Substitutions in a minibinder against antitoxin ParD1/3/4

The target was antitoxin ParD1/3/4 from Gammaproteobacteria.

Target sequence: MIDPALIEAHRRECEARDWLRKGYTTAVKVDELMARIAERRGYQAANELREEMRRQWARRREWMEADLP

Starting binder sequence: MSPEELLRFLRRLARRELREMVEGRGPFRTLKSLMSHLRWIIREALPDSSEEEKEAMIRRIRREVRDVLREEARSGSGAASAAAAAALLRAAQ

Structure prediction before any mutation:
């Protein structure tokens, strides 16, 4: 059985990647996104997403240049 | 884990995530990102299966995901939910 914690971690990575693919890759756009997320899900959720987006941006070679899956 | 057990798990997971998606919640904004997550789970759960077997399961779950969305678009819980389902299907074309 796959570790549920690993499944959840990958779920969070996918969310961050989705926003980055949509072009949320500049400080202005990310700040606007964080305000929307904070309004809907709270500041803690927005901060967690921002940090995950930062991590996924650093690792973008692993996932961003994949051919259309 | 057997391929059959995995498929049942993926069906439950996918239905939960698709509900979130049509209601504008959760992490997945596109079918592509959801399918990427499900593909990852298949590869982690069946490391010793052939690429052909894993790909067949991926195709099967993709078809089932699309079927769930078609049902939601036709008879969803509300006009916004049905419109969201239809949009997800259209974008995946």
């Amino acid at each position: 059985m796959i570790d549920p914690a690993l499944i959840e971690a990958h779920r969070r990575e996918c969310e961050a990647r989705d926003w980055l693919r949509k072009g949320y890759t500049t400080a202005v756009k990310v700040d606007e996104l964080m305000a929307r997320i904070a309004e809907r899900r709270g500041y803690q959720a927005a901060n967690e997403l921002r940090e995950e987006m930062r991590r996924q941006w650093a690792r973008r070679r692993e996932w961003m240049e994949a051919d259309l899956p | 884990m057997s391929p059959e057990e995995l498929l049942r798990f993926l069906r439950r997971l996918a239905r939960r995530e698709l509900r979130e998606m049509v209601e504008g919640r959760g992490p997945f904004r596109t079918l592509k990102s959801l399918m990427s997550h499900l593909r990852w789970i298949i590869r982690e759960a069946l490391p010793d299966s052939s690429e052909e077997e894993k790909e067949a399961m991926i195709r099967r779950i993709r078809r089932e995901v699309r079927d769930v969305l078609r049902e939601e678009a036709r008879s969803g819980s509300g006009a916004a939910s049905a419109a969201a389902a239809a949009a997800l299907l259209r974008a995946a074309q």

All structures and outcomes came from computation, and none was measured experimentally.

The first round made p.Phe28Asp in a binder loop, where the phenylalanine lay against target Arg11 and Cys14. The substitution was predicted to diminish binding, so the starting design remained the running best. Asp28 touched target Trp19 and formed a salt bridge with target Arg40. Elsewhere, binder Glu20 paired with target Arg11, binder Thr30 gained a backbone hydrogen bond to target Asp18, and binder Arg29 left target Trp19 and came near the like-charged Arg11. The new polar contacts probably could not offset that repulsion and the lost aromatic packing.

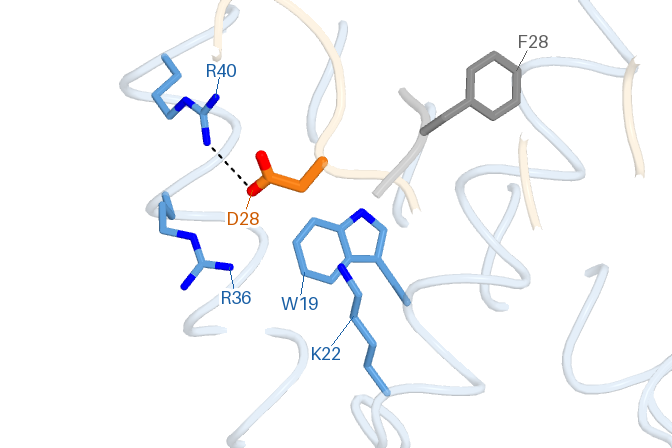
The p.Phe28Asp site with target Trp19, Lys22, Arg36 and Arg40 in blue, the old side chain in gray and the new in orange, with the old binder laid onto the new pose. In every panel, a dashed line is a polar contact in that particular model; a bond that most other predictions lack is treated as absent in the text.

Round two tried p.Thr30Lys at a loop residue that only grazed target Asp18. This was predicted to boost binding and was carried forward. Lys30 made no lasting target contact, so contacts did not explain the gain, although a looser attraction to the acidic Asp18 was possible.

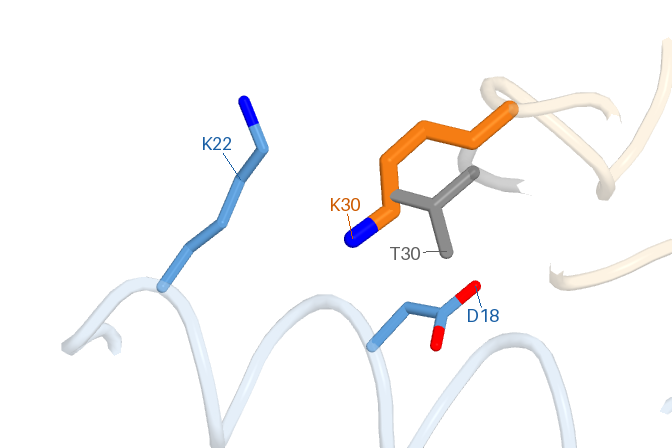
The p.Thr30Lys site with target Asp18 and Lys22.

Next came p.His37Glu in the binder's second helix. The histidine rested against target Ile7, His10, Arg11 and Cys14 and hydrogen-bonded to His10. Predicted binding was greatly diminished relative to the running best, and the variant could not be placed reliably on the target. Glutamate probably could not reproduce the ring's combination of packing and hydrogen bonding.

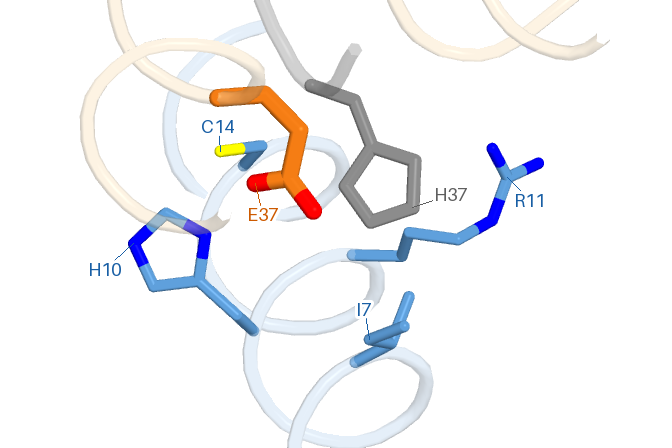
The p.His37Glu site with target Ile7, His10, Arg11 and Cys14.

Farther along that helix, p.Glu44Lys reversed the charge of a residue that brushed target Ile2. Predicted binding was essentially unchanged, and Glu44 was kept. The lysine found no steady partner on the target, suggesting that charge mattered little at this edge of the interface.

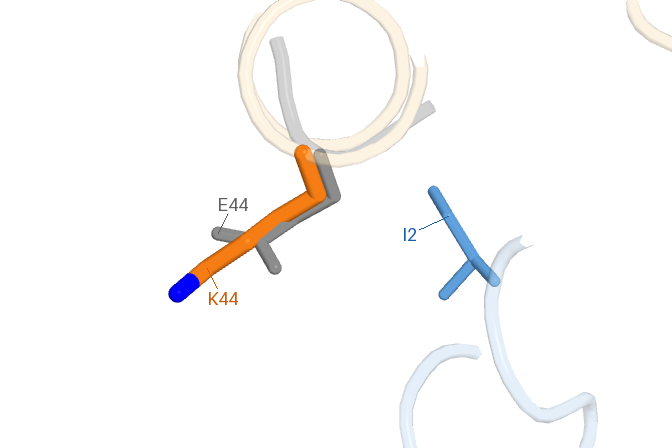
The p.Glu44Lys site with target Ile2.

Round five introduced p.Gly26Gln in the loop, where the glycine made marginal contact with target Arg41. The substitution was predicted to diminish binding sharply, even though Gln26 hydrogen-bonded to target Arg11. The contacts did not account for the loss; the loop may have needed a backbone shape that glycine adopts more easily.

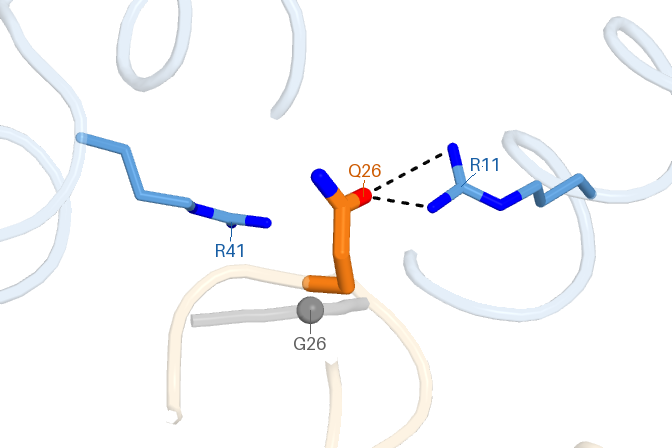
The p.Gly26Gln site with target Arg11 and Arg41.

At the neighboring loop position, p.Pro27Ala replaced a proline that sat against target Arg11 and Glu15. It was predicted to boost binding and joined Lys30 in the running best. Ala27 kept both contacts, and binder Glu20 gained a salt bridge with target Arg11. A small side chain free of proline's ring may have let the loop and that arginine settle more favorably.

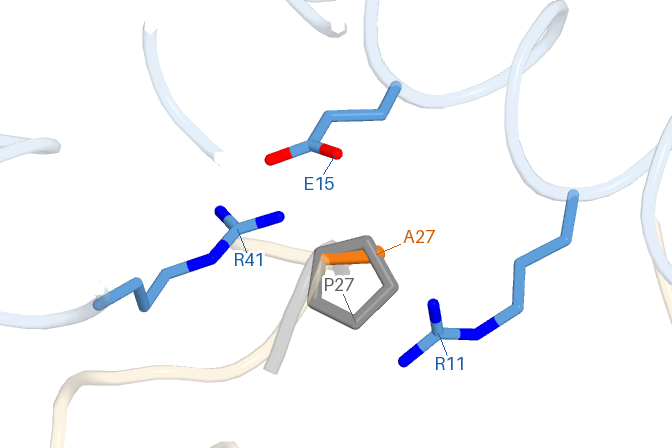
The p.Pro27Ala site with target Arg11, Glu15 and Arg41.

In round seven, p.Ile42Val shortened a second-helix residue that had no regular contact with the target. Modelled binding was greatly diminished, and no dependable bound arrangement emerged. With no direct contact to lose, the likeliest explanation was that the missing methylene group had supported the binder's own helix packing.

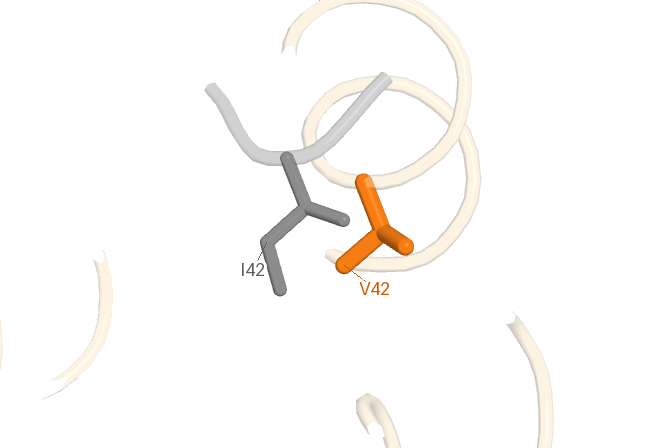
The p.Ile42Val variant laid onto the earlier pose, with no target residue near enough to draw.

The binder's first helix then received p.Leu13Gln, at a leucine that also lacked a steady target contact. The prediction was for severely diminished binding, with the binder's placement left uncertain. A polar amide may have disturbed hydrophobic packing within the binder, though the interface contacts offered no explanation.

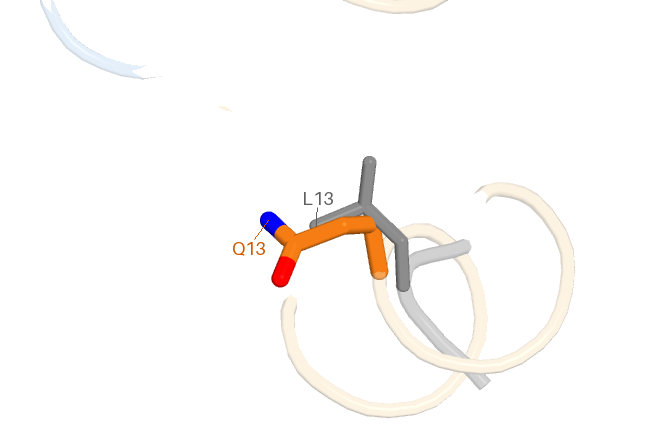
The p.Leu13Gln variant laid onto the earlier pose, with no target residue near enough to draw.

Round nine tested p.His37Asp. In the running best, this histidine touched target Ile7, His10 and Arg11 and retained its hydrogen bond to His10. Aspartate was predicted to diminish binding greatly and gave no reliable complex. As with glutamate, a carboxylate seemed a poor replacement for the ring on this partly hydrophobic surface, despite the nearby arginine.

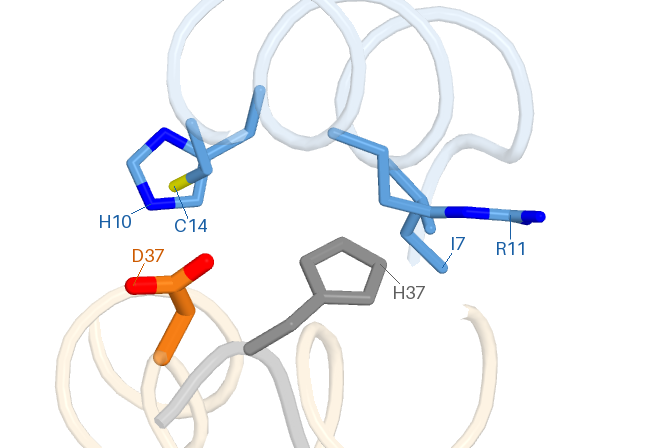
The p.His37Asp site with target Ile7, His10, Arg11 and Cys14.

One helical turn earlier, p.Ser33Val replaced a serine that hydrogen-bonded to target Asp18. Computed binding diminished steeply, and the variant had no convincing position on the target. Valine lacks the hydroxyl needed for that bond, and its branched side chain may also have crowded the target helix.

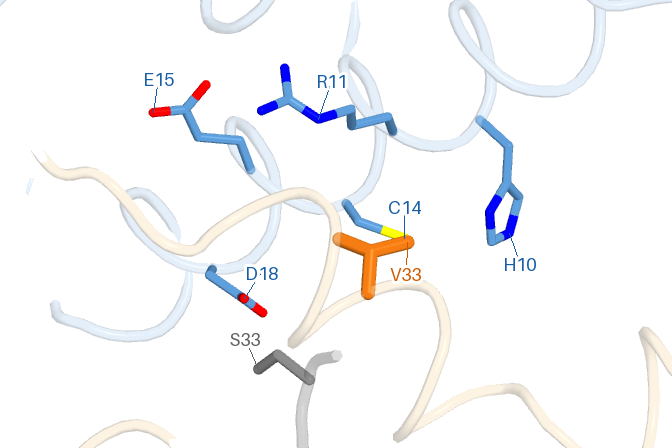
The p.Ser33Val variant laid onto the earlier pose, with target His10, Arg11, Cys14, Glu15 and Asp18.

Round eleven made p.Phe9Leu in the first helix, where the phenylalanine leaned on target Ile7. This was predicted to diminish binding heavily, and the complex could not be modelled with confidence. Hydrophobic character alone was apparently insufficient; the larger, flat ring may have been needed to fill the space beside Ile7.

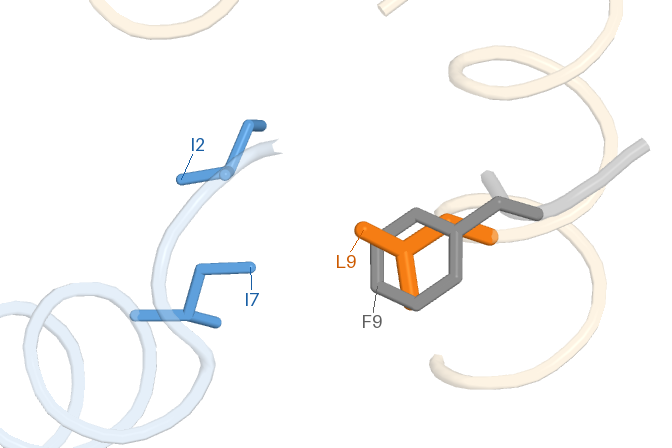
The p.Phe9Leu variant laid onto the earlier pose, with target Ile2 and Ile7.

In the binder's third helix, p.Arg60Ala removed a long, charged side chain with no persistent target contact. Predicted binding stayed about level, and the substitution was not carried forward. Ala60 did not engage the target either, consistent with a position outside the interface.

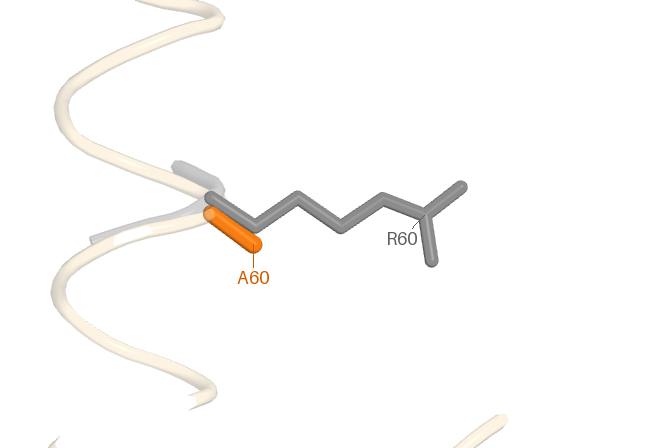
The p.Arg60Ala site, with no target residue near enough to draw.

Round thirteen brought p.Trp40Tyr to the second helix, where the tryptophan covered target Leu6, Ile7 and His10. Binding was predicted to diminish greatly, and no trustworthy placement was found. Tyrosine's single ring and polar hydroxyl probably could not cover this patch as the broader indole had.

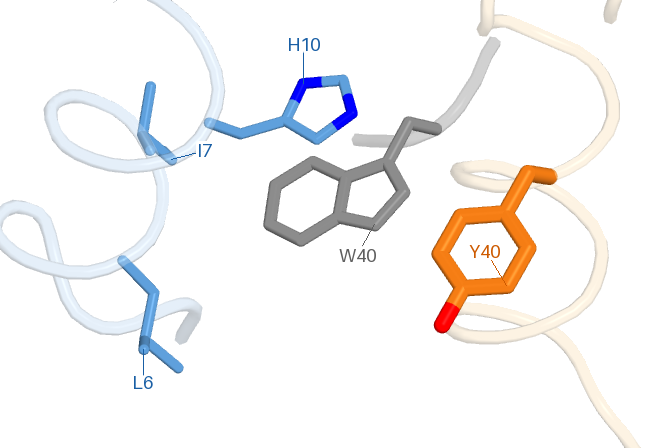
The p.Trp40Tyr variant laid onto the earlier pose, with target Leu6, Ile7 and His10.

With p.His37Asn, a neutral amide replaced the histidine that contacted target Ile7, His10 and Arg11. It was predicted to diminish binding severely, leaving the bound arrangement unresolved. Since asparagine is uncharged and can form hydrogen bonds, negative charge alone could not explain the losses at this position. All three replacements lacked the imidazole ring, which suggested that its shape and bonding geometry mattered.

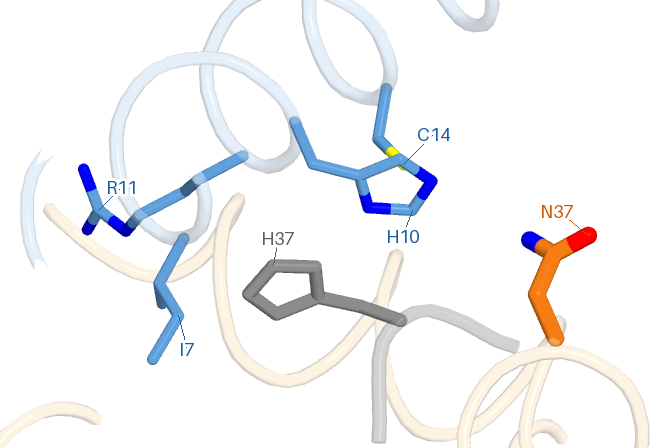
The p.His37Asn variant laid onto the earlier pose, with target Ile7, His10, Arg11 and Cys14.

Round fifteen tried p.Ala27Leu at the loop alanine lying against target Arg11 and Glu15. Predicted binding was greatly diminished. Leu27 touched the same residues, so the loss was not explained by a change of partners; a bulky hydrophobic group may have fitted poorly against these charged side chains.

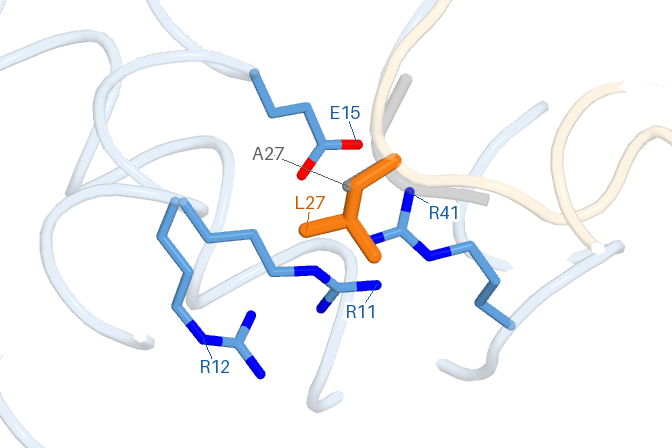
The p.Ala27Leu site with target Arg11, Arg12, Glu15 and Arg41.

The same alanine, still against target Arg11 and Glu15, was replaced in p.Ala27Glu. This was predicted to diminish binding sharply. Glu27 kept both contacts and added salt bridges with target Arg11 and Arg41, so the contacts alone would have suggested a gain. Repulsion from target Glu15 may have contributed, but limited room was the simpler inference, since it also fitted leucine.

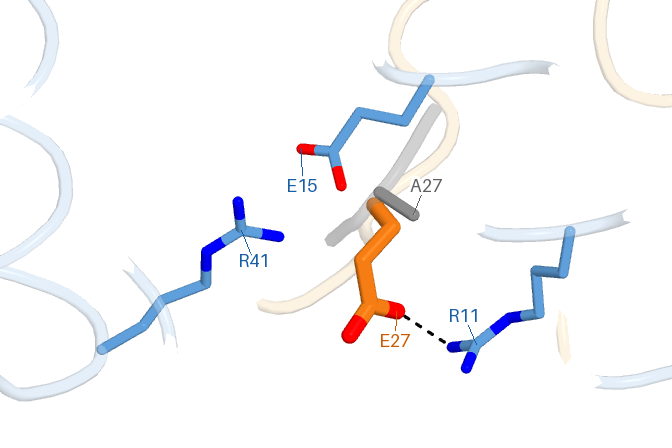
The p.Ala27Glu site with target Arg11, Glu15 and Arg41.

The best design overall carried p.Pro27Ala and p.Thr30Lys. Together they were predicted to boost binding greatly over the start, and the interface was modelled with confidence.

Final binder sequence: MSPEELLRFLRRLARRELREMVEGRGAFRKLKSLMSHLRWIIREALPDSSEEEKEAMIRRIRREVRDVLREEARSGSGAASAAAAAALLRAAQ

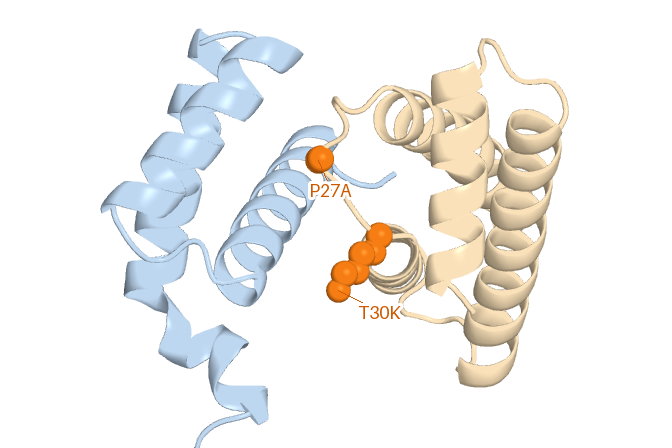
The final complex, with the target in pale blue, the binder in pale orange and the side chains from p.Pro27Ala and p.Thr30Lys as orange spheres.

The predictions favored hydrophobic cover for the target's Ile2, Leu6 and Ile7, supplied by binder Phe9, Trp40, Ile41 and Ala45, with the large rings at 9 and 40 retained. Beside that patch, they favored binder His37 against target His10 and the small hydroxyl side chain of binder Ser33 facing target Asp18. Target Arg11 formed salt bridges with binder Glu17 and Glu20 and lay against binder Ala27, Phe28 and His37, while binder Arg25 and Arg29 rested on target Arg41 and Trp19, respectively.

In the binder's loop, the predictions favored glycine at 26, a small alanine at 27, an aromatic ring at 28 and lysine at 30. They disfavored larger side chains at 26 or 27, even with added polar contacts, an aspartate at 28, a valine at 33 and loss of the ring at 37. They also favored keeping binder Leu13 and Ile42, probably as support for the fold, whereas positions 44 and 60 tolerated the substitutions tried.